# Nanobody Variants Against Alkaline Shock Protein 23

The target is alkaline shock protein 23 from Staphylococcaceae.

Target sequence: MAKSIEHFNPNLGNVEIVPEVISVIASIAVSEVKGVEGVFPDFKNSTLDRLGRKNLTKGIKILTEDNEIIIHVYCALNHTVKVSETALKVQKSIHSALNTMLALTPKQINIHITHIEMAKK

Starting nanobody, numbered sequentially along the chain: EVQLVESGGGLVKPGGSLRLSCAASGFTFSGYNMAWFRQAPGKEREFVSKIGVLGTIEYADSVKGRFTISRDNAKNSLYLQMNSLRAEDTAVYYCARQDFFNSWFKYIWGQGTLVTVSS

The predicted pose of the binder on its target:
């Protein structure tokens, strides 16, 4: 369960950001990176789900660890891009989007390249 | 129903300019990445430009500096300003909405508008 550390006015109650919002913003951020062709659904490994993590968007998993947010992205890249450079751009895009929209800083953004697409574009 | 309707195509001489428009309906326009693609006769459809929800703009190398993508979320409209047109820009131009909630970032396409660059 992801938990927001952002508070506006405690006299008005609490503000909590649920994992679904984080995963949607991360999905948008990934989709804007050149050379990313898609986010791959988790193959039939349910181990991360049994750890109580929320897998709210295909290919993006949000985990909570010690009140920190850990993001896993499983993505397919076009064969024309450099993997390490593109992965860094994905990390930066997600980091920037979460900072800008939610004032959140994830502890880790882990990029898993699951496919190289040869025929697209 | 999602609809993308392109307009603004036509015949233009080399060096000329055209502005393409795409009217979108049936979805929340501001929440989707939008793109232009083109297909010349006998060729595969190729990427031209993309404008993201977060403001990221991308161009194919072949059009950088000549084409400008923009969007007006209040009018549910996507635009492509094409300057310094060349014969190799002759193609059917497609407005596209990128679907990023599925595994593959697939596109939903309009019907296209023809741009012919000829002397």
């Amino acid at each position: 369960m992801a938990k927001s550390i952002e508070h506006f006015n405690p006299n008005l109650g609490n503000v909590e950001i649920v994992p679904e919002v984080i995963s949607v913003i991360a999905s948008i951020a990934v989709s804007e990176v050149k050379g990313v062709e898609g986010v791959f659904p988790d193959f039939k490994n349910s181990t991360l789900d049994r750890l109580g993590r929320k897998n709210l968007t295909k290919g993006i998993k949000i985990l909570t660890e010690d009140n920190e947010i850990i993001i896993h992205v499983y993505c397919a890249l076009n064969h024309t891009v450099k993997v390490s450079e593109t992965a860094l751009k994905v990390q930066k895009s997600i980091h920037s989007a979460l900072n800008t929209m939610l004032a959140l800083t994830p502890k880790q953004i882990n990029i898993h390249i699951t496919h190289i697409e040869m025929a697209k574009k | 129903e999602v609809q993308l309707v392109e307009s603004g195509g036509g015949l233009v001489k080399p060096g000329g300019s055209l502005r393409l428009s795409c009217a979108a309906s049936g979805f929340t326009f501001s929440g989707y990445n939008m793109a232009w693609f083109r297909q010349a006769p006998g060729k595969e459809r190729e990427f031209v430009s993309k404008i993201g929800v977060l403001g990221t703009i991308e161009y194919a190398d072949s059009v950088k500096g000549r084409f400008t993508i923009s969007r007006d979320n209040a009018k549910n409209s996507l635009y492509l300003q094409m300057n310094s047109l060349r014969a190799e820009d002759t193609a059917v131009y497609y407005c596209a909405r990128q679907d990023f909630f599925n595994s593959w970032f697939k596109y939903i396409w309009g019907q296209g508008t023809l741009v012919t660059v000829s002397s």

All structures and binding outcomes described here are computed predictions, not measurements.

## Design 1: N33Y

The starting nanobody is the first template, the best design so far on which mutations are made. Its N33, in CDR1, hydrogen-bonds to target S31 and is replaced by tyrosine.

The mutation is predicted to weaken binding greatly, and the template is kept. No reliable bound structure emerges, but a plausible reason is that the rigid ring cannot fit where the small amide sat.

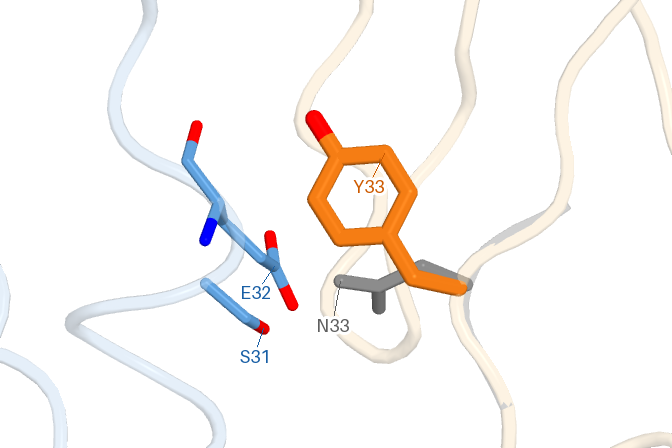
N33Y laid onto the template's pose near target S31 and E32, with the old side chain gray, the new one orange and target residues blue. These views use one predicted model apiece and draw its polar contacts as dashes; some don't hold up in repeat predictions, and the text doesn't count them.

## Design 2: N33S, E58D and F105N

Each binding loop receives a smaller side chain. In the template, N33 bonds to target S31 and E58 rests against target K34. F105, in CDR3, lies against target V30, S31 and V36 through V39, and its backbone hydrogen-bonds to that of E37.

Predicted affinity falls sharply, so none of the mutations is retained. The nanobody's placement is uncertain, and the loss cannot be assigned to any one change.

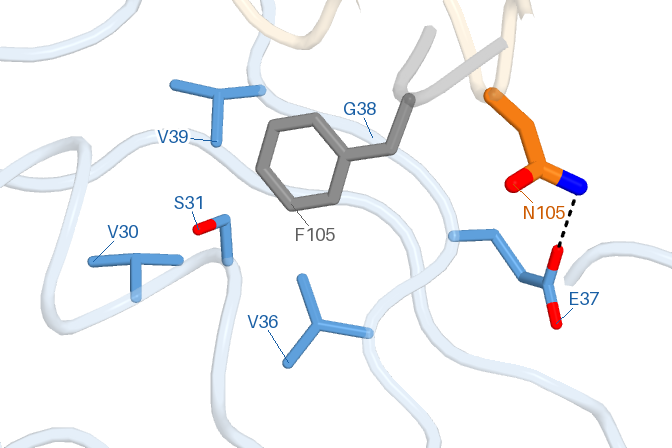
F105N beside target V30, S31 and V36 through V39.

## Design 3: V53L, T56L and F100R

In CDR2, V53 touches target I28 and bonds through its backbone to target E32, which T56 also holds by hydrogen bonding. In CDR3, F100 lies against target I28 and S31.

Together the mutations are predicted to weaken binding, and the template stands. The complex is not modelled with confidence. Losing the threonine hydroxyl or bringing a charge near I28 could each be costly, but their effects are not separated.

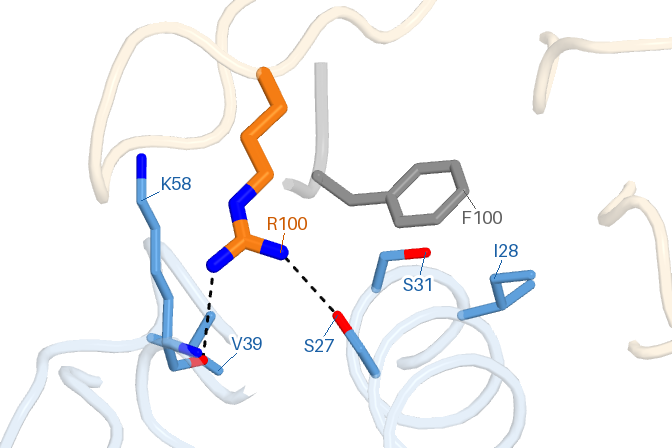
F100R with target S27, I28, S31, V39 and K58.

## Design 4: N102F

N102, a CDR3 residue with no persistent contact to the target, becomes phenylalanine.

Predicted affinity falls, and asparagine stays. The new ring finds no lasting partner either, so the contacts do not explain the loss.

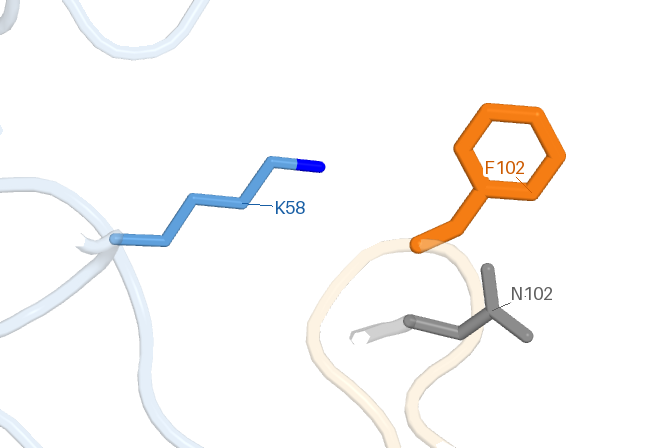
N102F near target K58, with the template laid onto the new pose.

## Design 5: F105I

Isoleucine replaces the nanobody's F105, whose ring covers target V30, S31 and the segment from V36 to V39.

The result is a large drop in predicted affinity, with no dependable pose, and the template is unchanged. Hydrophobicity alone appears insufficient here. Isoleucine branches close to the main chain, which may disturb the backbone hydrogen bond to target E37.

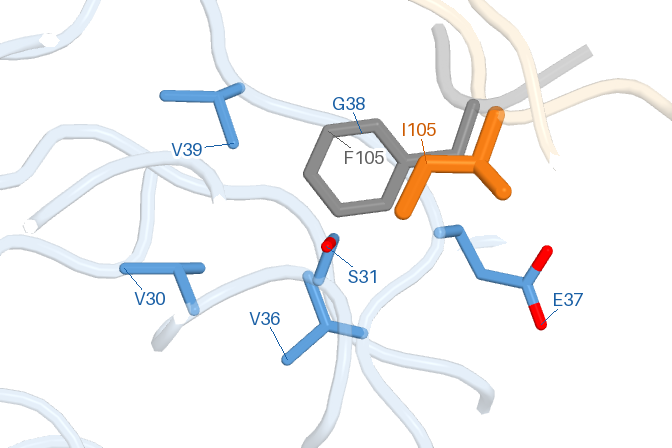
F105I against target V30, S31 and V36 through V39.

## Design 6: N33H

Histidine takes the place of the nanobody's N33, the hydrogen-bond partner of target S31.

Binding is predicted to weaken severely, and the mutation is dropped. No trustworthy complex is available to inspect. Since histidine and tyrosine can both form hydrogen bonds, their shared difficulty is more likely the shape of a flat ring.

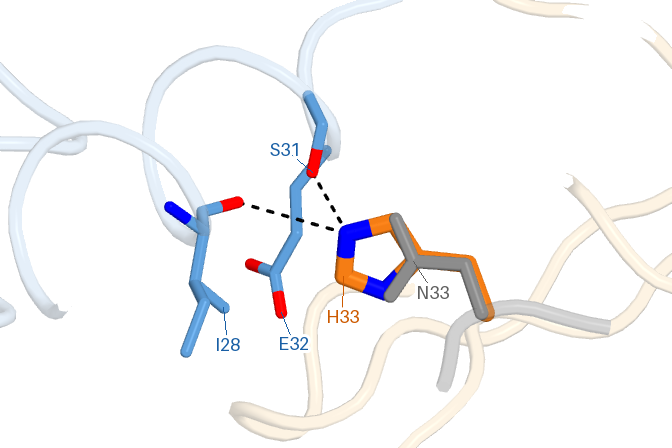
N33H near target I28, S31 and E32.

## Design 7: F105N

Asparagine is now the only change, replacing the CDR3 ring that spans target V30, S31 and V36 through V39.

Predicted affinity is essentially unchanged, and the template keeps F105. N105 preserves the backbone bond and packing with target E37, while the nanobody's F100 gains contact with target V30, V36 and G38. A neighboring ring thus seems able to cover the vacated surface. The loss in design 2 therefore probably involves its other mutations, alone or in combination with this one.

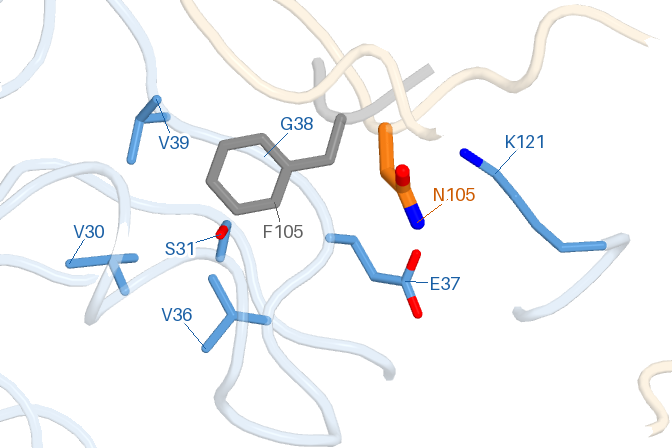
F105N with target V30, S31, V36 through V39 and K121.

## Design 8: G52W

G52, in CDR2, only grazes target E32. The mutation gives it the indole side chain of tryptophan.

Predicted affinity falls steeply, and glycine is retained. The variant has no well-defined pose. Added bulk probably keeps the neighboring V53 and L54 from approaching closely enough for their backbones to bond to target E32.

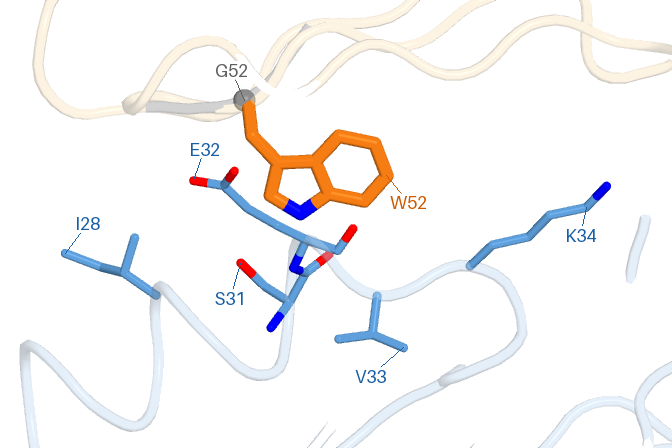
G52W laid onto the template's pose, near target I28 and S31 through K34.

## Design 9: F105Y

Tyrosine adds a hydroxyl to the nanobody's F105, which contacts target V30, S31 and V36 through V39 and pairs with the backbone of E37.

This mutation is predicted to strengthen binding, and the design becomes the template. Y105 keeps the backbone bond and still meets target S31, V36, E37 and G38, but no longer V30 or V39. Its more polar tip may favor a different seating of the ring. No hydrogen bond from the hydroxyl is evident, so the contacts leave the gain partly unexplained.

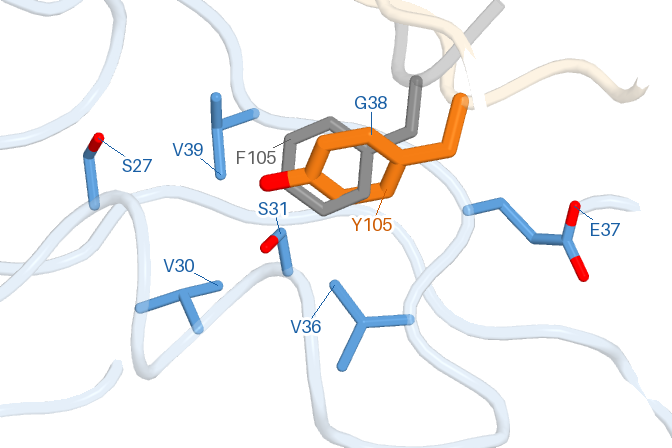
F105Y among target S27, V30, S31 and V36 through V39.

## Design 10: Y105R

Arginine replaces the template's Y105, which lies over target S31, V36, E37 and G38.

A large loss of affinity is predicted, and tyrosine stays. The bound arrangement is unresolved. Although target E37 is acidic, a long, charged side chain may be too costly to bury on this partly nonpolar patch, where the small, neutral asparagine is tolerated.

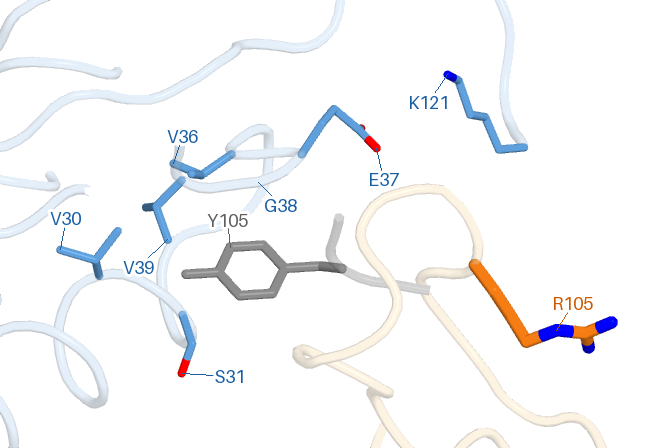
Y105R laid onto the template's pose, with target V30, S31, V36 through V39 and K121.

## Design 11: E58D, F100Y and N102G

In the current template, E58 leans on target K34 and F100 now rests on target V39. N102 has no stable partner.

The combination is predicted to weaken binding and is set aside. D58 still contacts target K34, Y100 meets target L56 instead of V39, and G102 brushes target N55 and K58. Leaving V39 or loosening the loop with glycine might be responsible, but no mutation is tested alone.

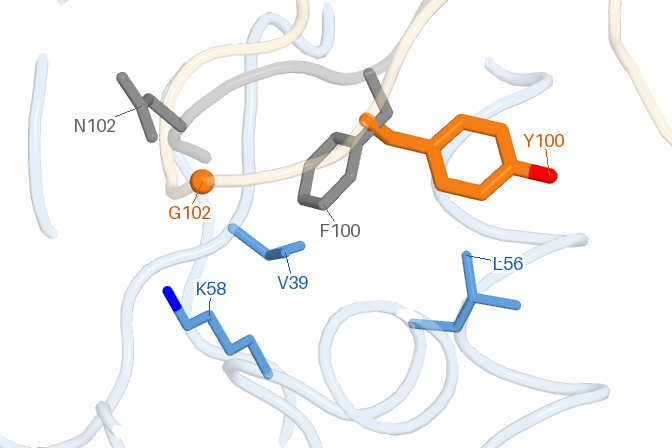
F100Y and N102G with target V39, L56 and K58.

## Design 12: T28P, S103G and W104E

T28, in CDR1, makes no sustained contact. In CDR3, S103 hydrogen-bonds to the backbone of target V39 through both main chain and side chain, and touches F40. W104 lies against target E37, F40, H115 and E117.

Predicted affinity falls greatly, leaving the template in place. No convincing pose is obtained. W104E is a reasonable suspect, since it trades a broad ring for a negative charge near target E37 and E117, though the other mutations may contribute.

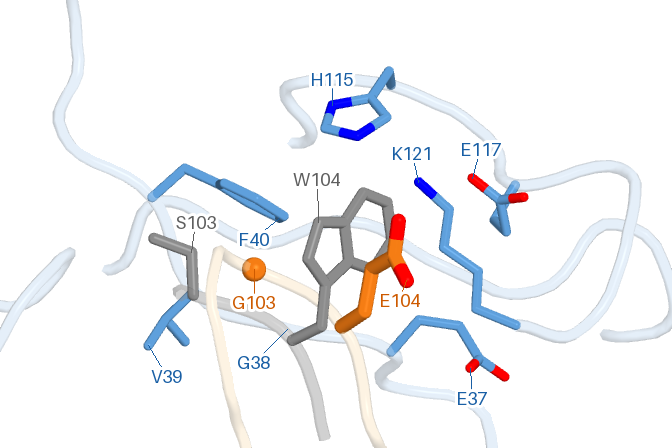
W104E and S103G laid onto the template's pose, near target E37 through F40, H115 and E117.

## Design 13: Q98L

Q98, in CDR3, hydrogen-bonds to the backbone of target S31. Leucine is similar in size and nonpolar.

The change is predicted to weaken binding markedly and is not kept. The nanobody adopts a different pose, with L98 against target I5. This suggests that the glutamine's hydrogen bond helps set the template's orientation.

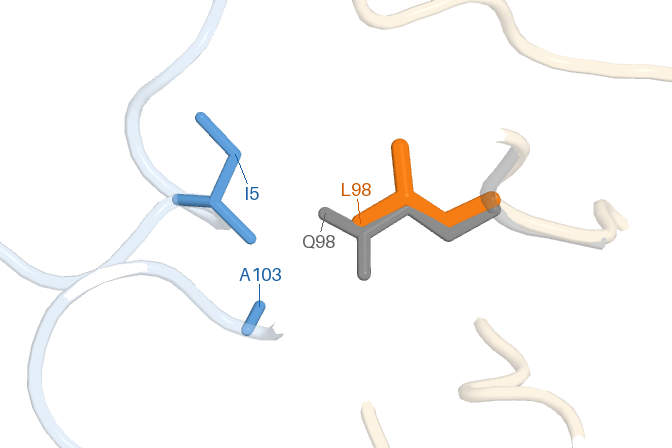
Q98L with target I5 and A103, the template laid onto the new pose.

## Design 14: N33L, E58D and S103G

The template's N33 bonds to the side chain and backbone of target S31, and E58 contacts target K34. S103 bonds to the backbone of target V39 and touches F40.

Predicted affinity rises, and all three mutations enter the template. L33 settles against target E32, D58 only skims E32 and K34, and G103 keeps the main-chain bond to V39. The nanobody's K50 shifts its hydrogen bond from the backbone of target S31 to that of E32. Meanwhile T56 loses its backbone bond to target E32, and W104 leaves target H115.

The interface seems to readjust as a whole, so no single mutation can be credited. Position 33 evidently can do without its bonds to S31 in this setting, and leucine may fit where rigid rings do not.

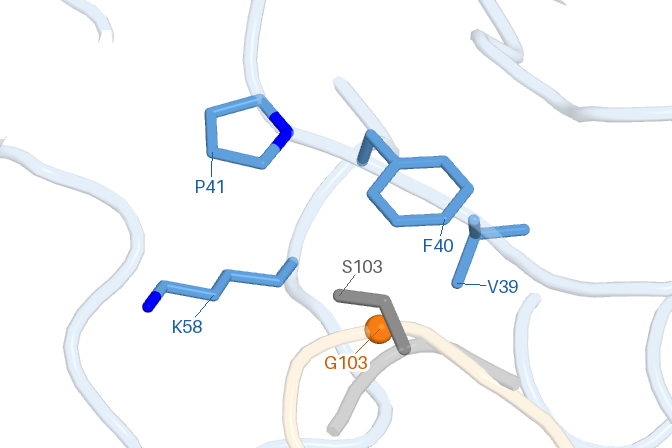
S103G beside target V39, F40, P41 and K58.

## Design 15: D58H

D58, in CDR2, makes only glancing contact with target E32 and K34. It is changed to histidine.

Binding is predicted to weaken greatly, so aspartate remains. H58 stays marginally in touch with target E32 but loses K34. So small a contact change hardly explains the result, although an acid here may attract the lysine without close packing.

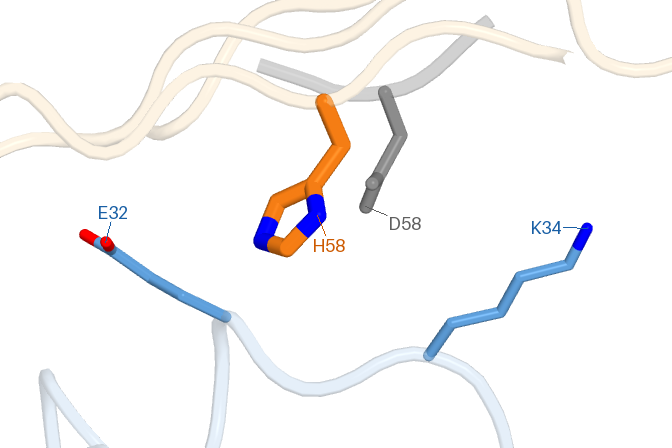
D58H near target E32 and K34.

## Design 16: G103S

Serine returns to CDR3 position 103, where glycine pairs with the backbone of target V39.

Predicted affinity drops sharply, no reliable pose is found, and glycine is kept. Because serine is accommodated in earlier templates, the preference appears to depend on context. With L33 and D58 present, the loop may need a closer approach or a backbone shape that favors glycine.

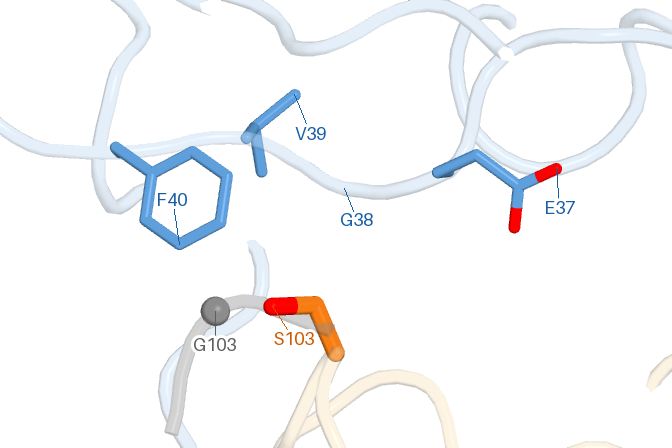
G103S laid onto the template's pose, alongside target E37 through F40.

## Design 17: F100L

The template's F100 contacts target V39 and L56. Leucine keeps this CDR3 position hydrophobic while removing the ring.

The mutation is predicted to strengthen binding and is carried forward. L100 retains target V39 and gives up L56, while the nanobody's Y105 gains contact with V39. The smaller side chain may let the loop close more snugly around that valine.

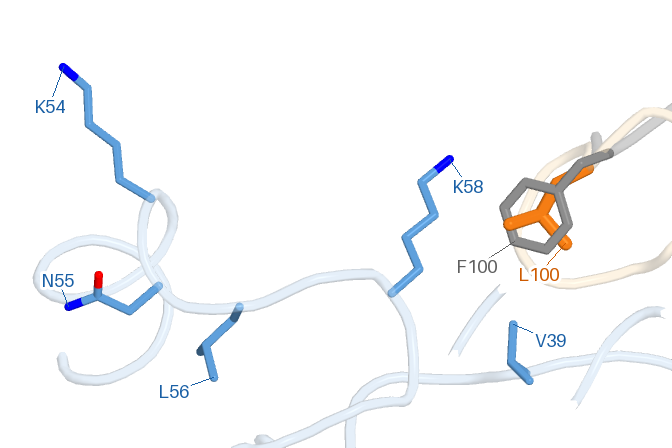
F100L with target V39, K54, N55, L56 and K58.

## Design 18: G103S

Serine is placed at position 103 of the template that now carries L100. The glycine it replaces makes a backbone hydrogen bond with target V39.

Once more predicted affinity falls steeply, and the template is retained. The pose is again uncertain. A smaller residue at position 100 apparently does not relieve whatever disfavors serine alongside L33 and D58.

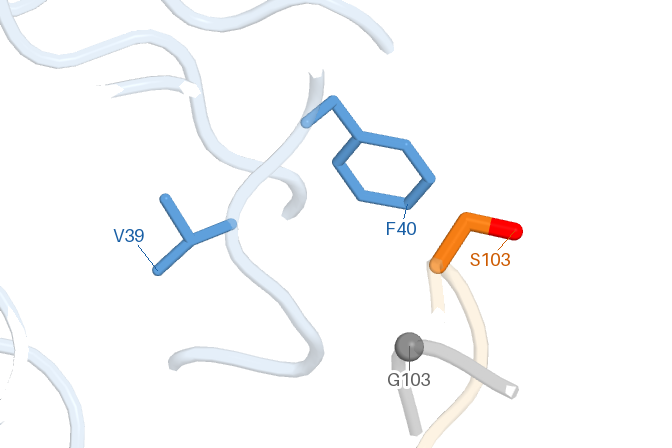
G103S next to target V39 and F40.

## Design 19: K106D

K106, in CDR3, sits close to target K121, another positive residue. Aspartate reverses the charge on the nanobody's side.

This is predicted to weaken binding severely, and lysine stays. No credible complex emerges, and the template's contacts do not explain the result, since simple charge pairing would favor the change. Lysine may support the loop's shape, or aspartate may be repelled by the acidic target residues that CDR3 covers.

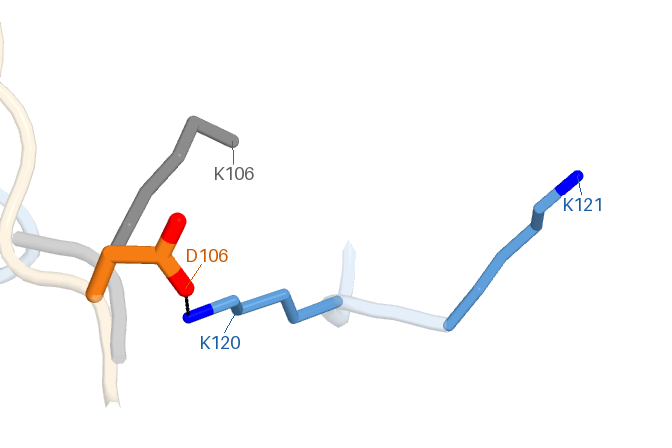
K106D near target K120 and K121.

## The best design: N33L, E58D, F100L, S103G and F105Y

Design 17 is the best overall, with a predicted affinity far above that of the starting nanobody and a confidently modelled interface.

Final sequence: EVQLVESGGGLVKPGGSLRLSCAASGFTFSGYLMAWFRQAPGKEREFVSKIGVLGTIDYADSVKGRFTISRDNAKNSLYLQMNSLRAEDTAVYYCARQDLFNGWYKYIWGQGTLVTVSS

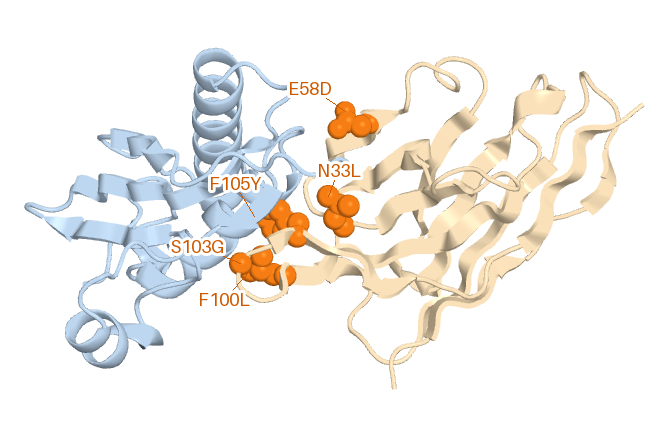
The whole final complex, with the target pale blue, the nanobody pale orange and side chains that differ from the start as orange spheres.

## What this target wants from a binder

The predictions favor a binder that holds both the target helix around I28 to E32 and the strand from E37 to V39. On the helix, the nanobody's V53 and L54 supply nonpolar packing against I28 and backbone hydrogen bonds to E32, which also meets the T56 hydroxyl and L33. The favored supporting residues are glycine at 52, a hydrogen-bonding glutamine at 98 and an acid at 58.

On the strand, the modelled interface rests on backbone pairing, from binder G103 to target V39 and from binder Y105 to target E37. Tyrosine fares best at 105, although asparagine can match phenylalanine. A compact hydrophobic leucine at 100 suits target V39, and the broad ring of W104 covers target E37, F40, A76 and E117.

The predictions disfavor rings at binder position 33, bulk at 52, histidine at 58, leucine at 98, phenylalanine at 102, and isoleucine or arginine at 105. They also disfavor serine at 103 once L33 and D58 are present, and aspartate at 106 despite the nearby target lysine.